# Side-chain swaps in a minibinder against an Actinomycetes carrier domain-containing protein

The target is a carrier domain-containing protein from Actinomycetes.

Target sequence: MLHSTGMTDQLMASPRSERRTVLEEIVVAEFKTALLMPDDEELPLEDSFFELGMTSLLLTMVKQRLEERLGRGISSTALFNQPTVERLTDHLASDVLADVFEAN

Starting binder sequence: HNGRRAARRPKVKYMVEAMTIPEIRQNLEDVRALDKKYKKKLRESSSGKERKDIKRMLSGFKVDLEALEEVLAIKLRNAQ

The predicted pose of the binder on its target:
Amino acid sequence: MLHSTGMTDQLMASPRSERRTVLEEIVVAEFKTALLMPDDEELPLEDSFFELGMTSLLLTMVKQRLEERLGRGISSTALFNQPTVERLTDHLASDVLADVFEAN
Amino acid sequence: HNGRRAARRPKVKYMVEAMTIPEIRQNLEDVRALDKKYKKKLRESSSGKERKDIKRMLSGFKVDLEALEEVLAIKLRNAQ
């Protein structure tokens, strides 16, 4: 599904070299919301979601909110295979949003 | 810390309260399958780090299962 949302429009408006950083910020914000972290606290990007206190249902909420914001489906299986914010962001950039990251 | 984790229990319960009975039943099936899978992985694991990670996952599944089961029981009573 190639539905464009305001968030994917925002990514495409960014230079290609900055798109991953913008996407990472979006992902981090959703995880902080689920983890009840203050905005100024640093989220460890390379720790497992579950070491950070995620539950399966909270992770499902993050997945659903990201799907809604990006207009794209996200695999729940990918979230459990050694999941970190860094790896999820890489998966989103290289697979789910490949067209957005290739666009001029 | 521990206070943030205690605050997440009510957040999970509110999420489940917004679900329909079929959605709760589906989530129960999914989380029970995850719980069984990772209990097996824990029995087979010898790495201290891996075991700690799996125990964190299992703790999360317990929170989810308790919320799903509690809310389902309430909704089934109210539906009669």
């Amino acid at each position: 599904m190639l539905h464009s949302t305001g968030m994917t429009d925002q990514l495409m408006a960014s230079p290609r070299s900055e798109r991953r950083t913008v996407l990472e910020e979006i992902v981090v914000a959703e995880f902080k919301t689920a983890l009840l972290m203050p905005d100024d606290e640093e989220l460890p990007l390379e720790d497992s979601f579950f070491e950070l206190g995620m539950t399966s249902l909270l992770l499902t909420m993050v997945k659903q909110r990201l799907e809604e914001r990006l207009g794209r489906g996200i695999s729940s299986t990918a979230l459990f295979n050694q999941p970190t914010v860094e790896r999820l962001t890489d998966h989103l950039a290289s697979d789910v949003l490949a067209d957005v990251f290739e666009a001029n | 810390h521990n206070g943030r984790r205690a605050a997440r229990r009510p957040k999970v319960k509110y999420m489940v309260e917004a679900m329909t009975i079929p959605e709760i039943r589906q989530n129960l099936e999914d989380v029970r399958a995850l719980d069984k899978k990772y209990k097996k992985k824990l029995r087979e694991s010898s790495s201290g780090k891996e075991r700690k990670d799996i125990k964190r996952m299992l703790s999360g599944f317990k929170v989810d299962l308790e919320a799903l089961e509690e809310v389902l029981a309430i909704k089934l009573r109210n539906a009669q």

All structures and changes in binding described here are computed predictions, unconfirmed by measurement.

## Round 1: p.Arg4Thr

The first swap puts a small, neutral threonine in place of binder Arg4, which lies in helix 1 and makes no lasting contact with the target.

The variant outperforms the starting binder in silico and becomes the working design. Thr4 makes no lasting contact either, so the contacts do not explain the gain.

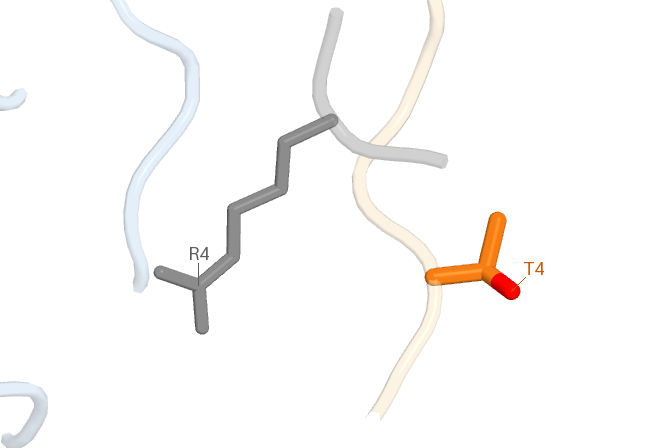
The p.Arg4Thr swap, with the old binder laid onto the new pose, the old side chain gray and the new one orange; target residues, blue in close-ups, are too distant to be drawn. Here and below, any dashes link polar atoms that lie close in one sampled model; only those that persist from model to model count as bonds in the text.

## Round 2: p.Met57Asp

Binder Met57, in helix 3, rests against the ring of target Phe50. Here it becomes aspartate.

The swap is predicted to impair binding severely, and Met57 stays. The variant cannot be placed reliably on the target. A short, charged side chain is probably a poor substitute for methionine's flexible, nonpolar cover over an aromatic ring.

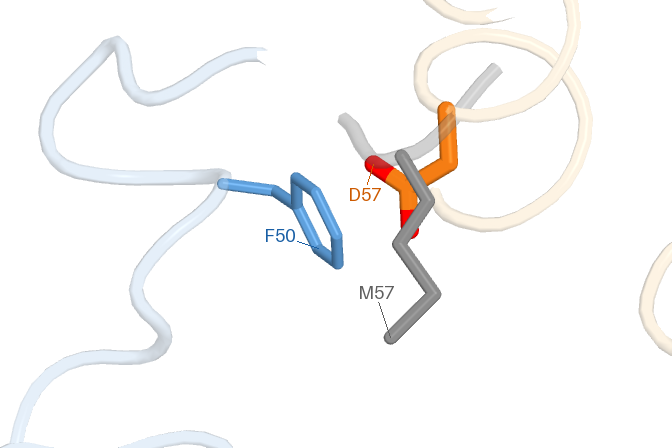
The p.Met57Asp swap beside target Phe50.

## Round 3: p.Asp64Val

Valine replaces binder Asp64 in helix 3. The aspartate lies against target Thr55 and Leu57, and hydrogen-bonds to Thr55, Ser56 and the backbone of Ser56 and Leu57.

In silico, this variant underperforms the working design by a wide margin and is dropped. No dependable model of the complex emerges. A carboxylate is a good partner for hydroxyls and exposed backbone amides, and valine's side chain likely leaves those groups unsatisfied.

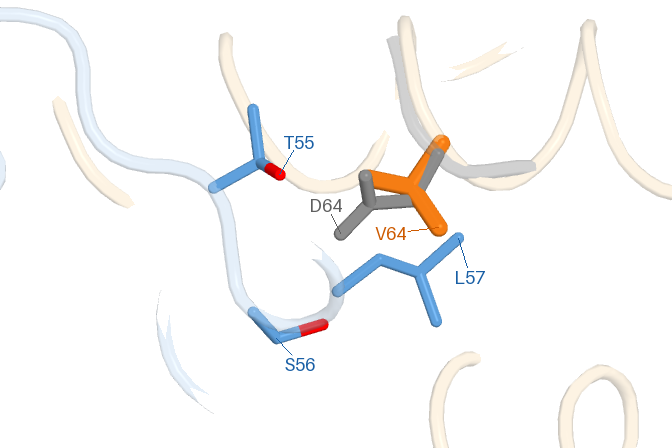
The p.Asp64Val variant laid onto the earlier design's pose, with target Thr55, Ser56 and Leu57.

## Round 4: p.Asp64Ile

Binder Asp64, with its hydrogen bonds to the target stretch from Thr55 to Leu57, now changes to isoleucine.

This too is predicted to impair binding greatly, so Asp64 is retained. The bound arrangement is again uncertain. Isoleucine offers more nonpolar surface than valine, but that apparently cannot make up for the missing hydrogen bonds.

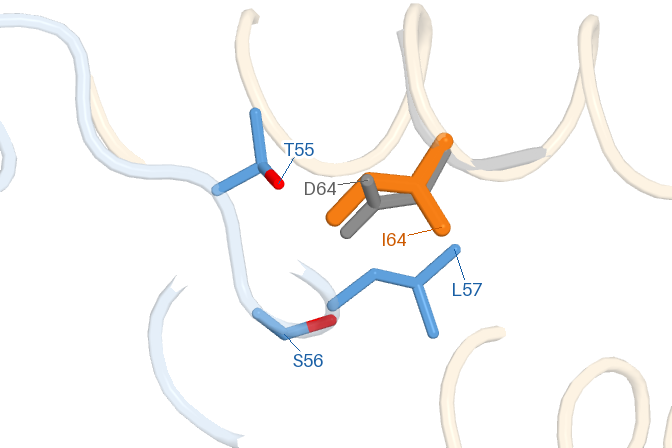
Target Thr55, Ser56 and Leu57 around p.Asp64Ile, with the variant laid onto the earlier design's pose.

## Round 5: p.Gly60Gln

Binder Gly60, in helix 3, only grazes target Met54 and Thr55. Glutamine gives this position a long, polar side chain.

The result heavily underperforms the working design in silico, and glycine remains. With no trustworthy pose to inspect, crowding is a plausible reading: having no side chain may be what lets the helix lie close to the target here.

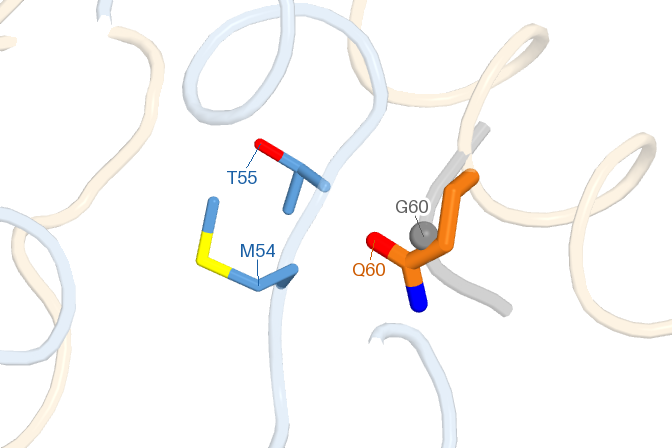
The p.Gly60Gln swap with target Met54 and Thr55.

## Round 6: p.Arg56Ala

This round shortens binder Arg56 to alanine. From helix 3, the arginine leans on target Phe50 and Glu51.

The swap is predicted to improve binding and joins p.Arg4Thr in the working design. Ala56 still touches both residues, while binder Lys52 gains contact with target Glu51 and binder Arg8 with target Gly53. Arginine near glutamate looks attractive on paper, yet the model shows no salt bridge between them. Compact, helix-favoring alanine may simply let the surfaces settle together better.

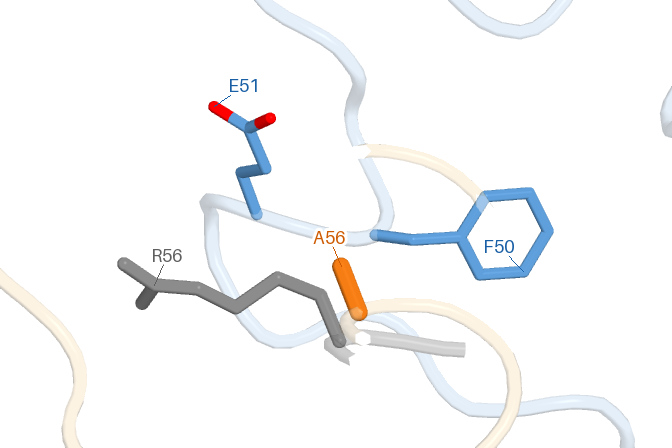
The p.Arg56Ala swap next to target Phe50 and Glu51.

## Round 7: p.Arg8Glu

Glutamate reverses the charge of binder Arg8 in helix 1. The arginine hydrogen-bonds to the backbone of target Leu35, Leu52 and Gly53, and sits against Leu35, Gly53 and Leu58.

Predicted binding is about the same, and the swap is not adopted. Glu8 merely brushes target Leu36, while binder Lys11 picks up contact with target Ala34. Arginine's hydrogen bonds may be worth little overall, perhaps because water can serve those backbone groups equally well.

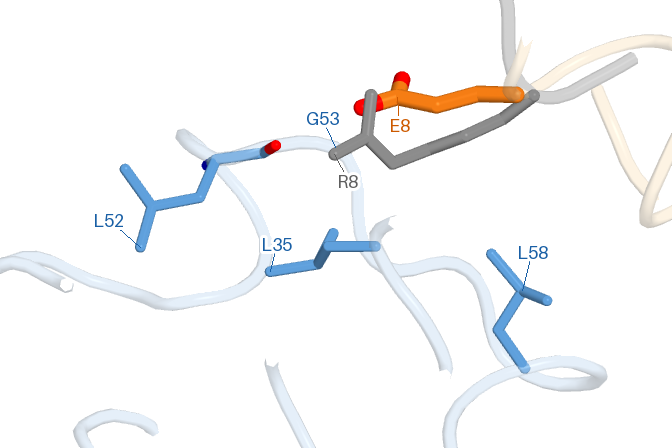
The p.Arg8Glu swap among target Leu35, Leu52, Gly53 and Leu58.

## Round 8: p.Val12Met

Binder Val12, in helix 1, meets target Leu58. It is exchanged for the longer, unbranched methionine.

The variant markedly underperforms in silico, so the working design keeps valine. Met12 reaches target Leu57 as well as Leu58, and the contacts alone do not account for so large a loss. The longer, more flexible chain may fit awkwardly in a space suited to a compact one.

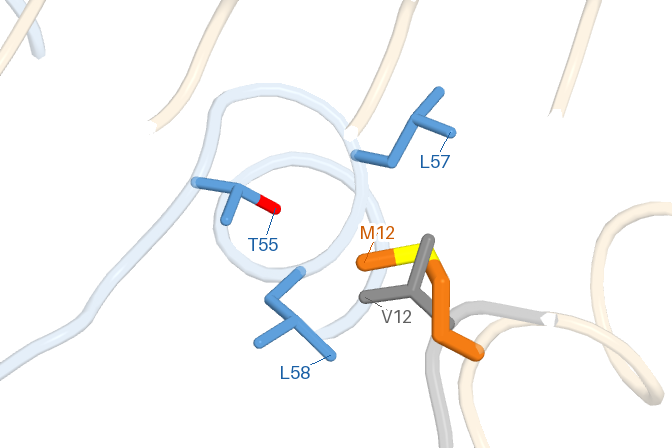
The p.Val12Met swap with target Thr55, Leu57 and Leu58.

## Round 9: p.Phe61Arg

Arginine takes the place of binder Phe61, whose ring extends from helix 3 to target Ser56 and Phe80.

The change is predicted to impair binding sharply and is discarded. Arg61 finds no stable partner, and the binder shifts: its Met15 loses contact with target Leu57, and its Asp64 no longer nestles against target Thr55. The aromatic ring probably helps seat the binder, supporting contacts beyond its own.

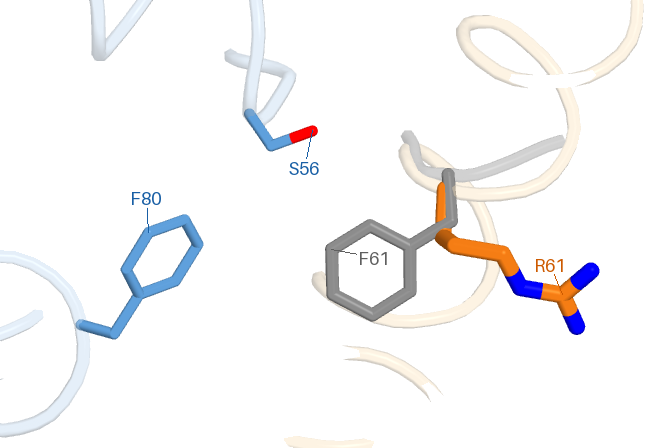
Target Ser56 and Phe80 at the site of p.Phe61Arg.

## Round 10: p.Lys11Leu

In helix 1, binder Lys11 hydrogen-bonds to the backbone of target Thr33 and lies along Leu36, Leu58 and Met61. This round makes it leucine.

The variant is level with the working design in silico, and Lys11 stays. Leu11 touches target Ala34, Leu36 and Leu58, without the hydrogen bond or the Met61 contact. Its nonpolar packing may roughly repay what is lost.

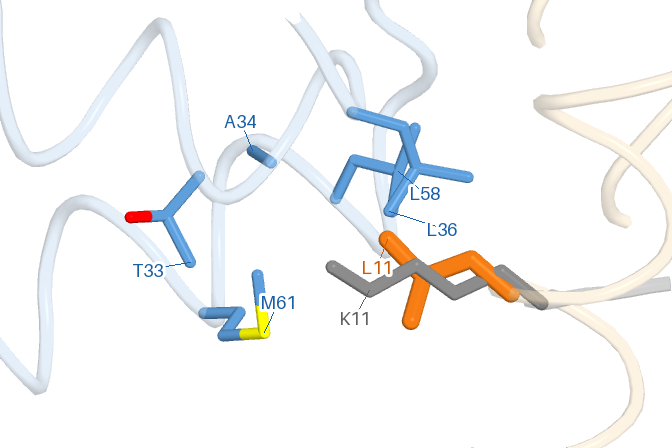
The p.Lys11Leu swap with target Thr33, Ala34, Leu36, Leu58 and Met61.

## Round 11: p.Leu68Tyr

Binder Leu68, in helix 3, presses against target Leu57. Tyrosine puts a larger, aromatic side chain there.

This variant underperforms in silico and is set aside. Tyr68 only skims target Leu57. Binder Met19 gains contact with that leucine and binder Asp64 gains a hydrogen bond to target Ser56, but binder Asn27 and Tyr38 lose touch with target Leu57 and Phe80, respectively. The rigid ring seems to fit less well than leucine, disturbing the surrounding packing.

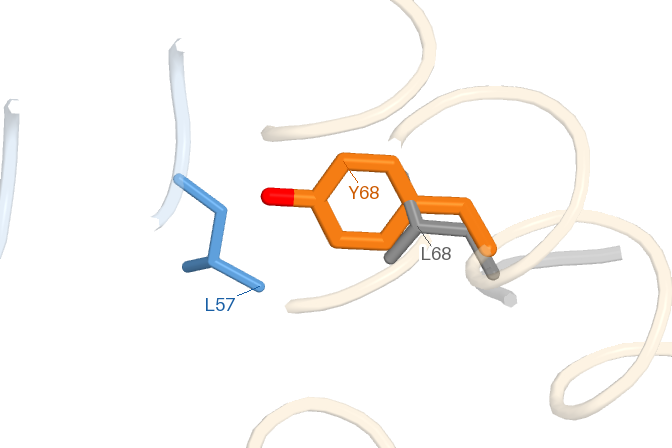
The p.Leu68Tyr swap beside target Leu57.

## Round 12: p.Leu68Arg

The same binder Leu68, a nonpolar partner of target Leu57, becomes arginine.

Arginine is predicted to impair binding drastically, leaving the working design unchanged. The variant has no reliable bound model. Placing a charged group against leucine likely costs it contact with water and offers no polar partner in return.

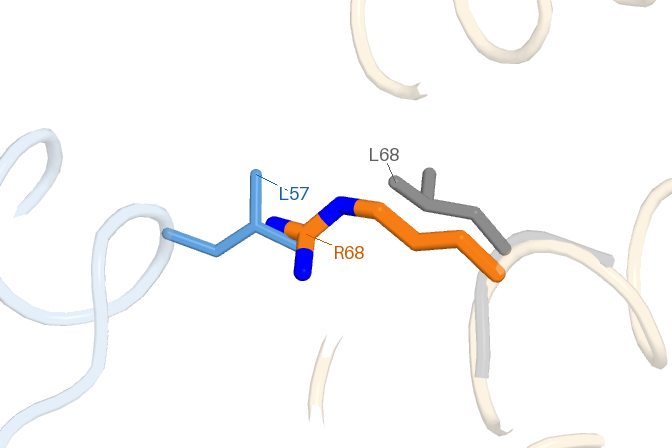
The p.Leu68Arg variant laid onto the earlier design's pose, with target Leu57.

## Round 13: p.Leu68Asp

Aspartate, short and negatively charged, now replaces binder Leu68 where it meets target Leu57.

In silico the variant underperforms badly, and Leu68 is kept. Its position on the target is unresolved. Since both charges fare very poorly and tyrosine also falls short, this site appears to prefer a nonpolar side chain of about leucine's size.

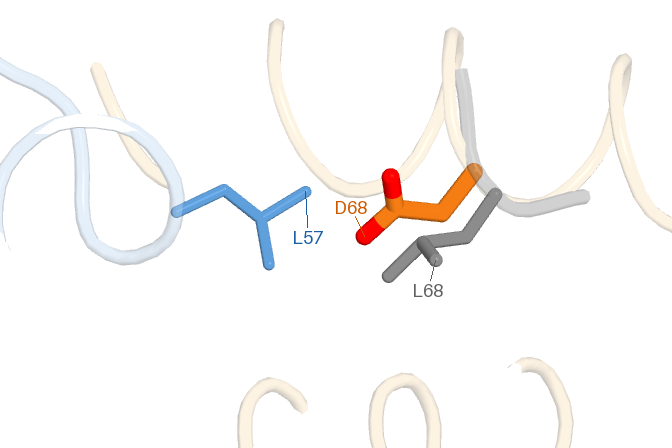
Target Leu57 and p.Leu68Asp, with the variant laid onto the earlier design's pose.

## Round 14: p.Arg8Leu

Leucine replaces binder Arg8, which touches target Leu35, Gly53 and Leu58 and hydrogen-bonds to the backbone of Leu35, Leu52 and Gly53.

The variant outperforms the working design in silico, and the swap is carried forward. Leu8 retains the packing partners and adds target Leu36, while binder Lys11 gains a hydrogen bond to the backbone of target Ala34. Together with the neutral glutamate result, this suggests that arginine's hydrogen bonds are dispensable and that this leucine-rich patch rewards nonpolar contact.

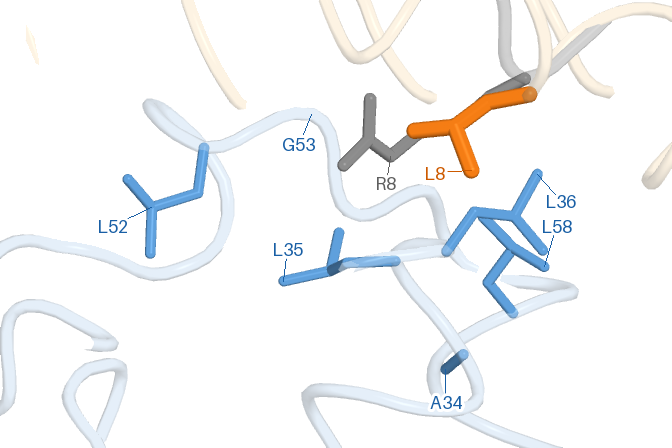
The p.Arg8Leu swap among target Ala34, Leu35, Leu36, Leu52, Gly53 and Leu58.

## Round 15: p.Asn27Leu

Binder Asn27 reaches from helix 2 to target Leu57. It changes to leucine, which is similar in size but nonpolar.

The swap is predicted to impair binding severely, so Asn27 remains. No convincing complex is obtained, and the original contact does not explain why leucine should fare so poorly beside another leucine. The amide might help maintain the arrangement of the binder's own helices.

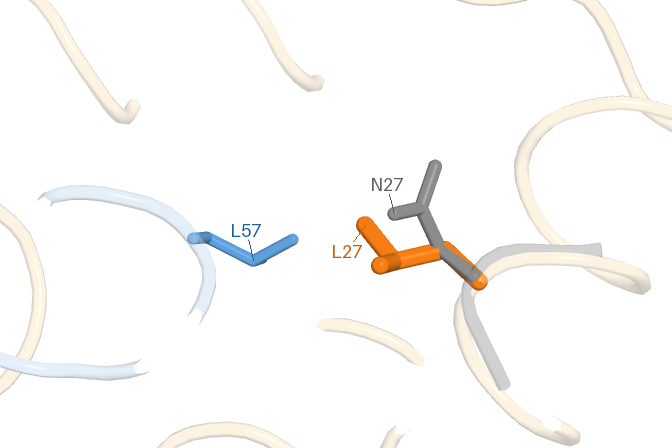
The p.Asn27Leu variant laid onto the earlier design's pose, with target Leu57.

## Round 16: p.Val12Ile

Binder Val12, in contact with target Leu58, grows by one carbon to isoleucine.

Predicted binding is essentially unchanged, and the working design keeps valine. Ile12 touches target Thr55 as well as Leu58. Unlike methionine, isoleucine shares valine's branching close to the backbone, which may be why it is tolerated.

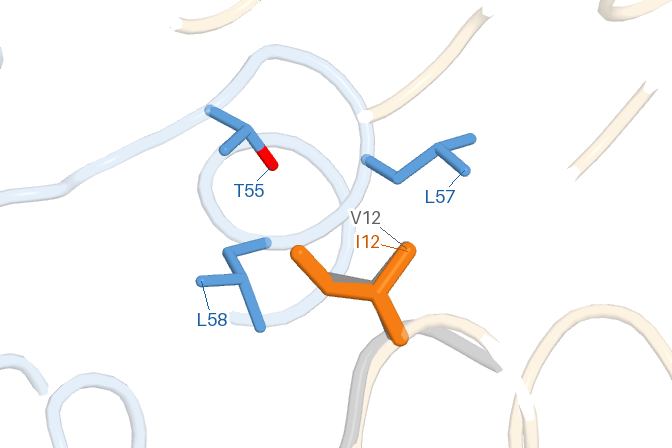
The p.Val12Ile swap with target Thr55, Leu57 and Leu58.

## The final design and what the target wants

The best design of the series combines p.Arg4Thr, p.Arg8Leu and p.Arg56Ala. It far outperforms the starting binder in silico, and its interface is modelled with confidence.

Final binder sequence: HNGTRAALRPKVKYMVEAMTIPEIRQNLEDVRALDKKYKKKLRESSSGKERKDIKAMLSGFKVDLEALEEVLAIKLRNAQ

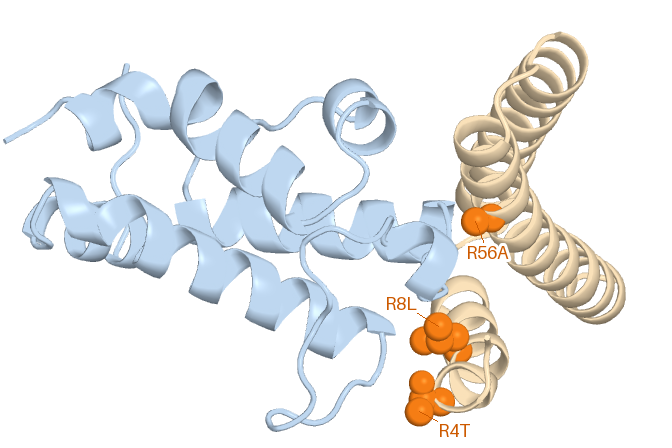
The whole final complex, with the target pale blue, the binder pale orange and side chains that differ from the start as orange spheres.

The predictions favor a polar anchor surrounded by well-fitted nonpolar contacts. Binder Asp64 supplies the anchor, hydrogen-bonding to target Thr55 and the backbone of Ser56 and Leu57. Binder Met57 and aromatic Phe61 together cover target Phe50 and Phe80, while binder Leu68 meets target Leu57. Around target Leu58, the preference is for leucine at binder position 8 and valine or isoleucine at 12, with lysine or leucine serving at 11. Small residues are favored at binder positions 56 and 60, as are Asn27 and Thr4, for less clear reasons.

The predictions argue against nonpolar replacements for binder Asp64, aspartate at 57, arginine at 61, either charge or tyrosine at 68, and longer side chains such as methionine at 12 or glutamine at 60. Added hydrophobicity has to be judged site by site: leucine is predicted to improve binding at position 8, leave it unchanged at 11 and greatly impair it at 27.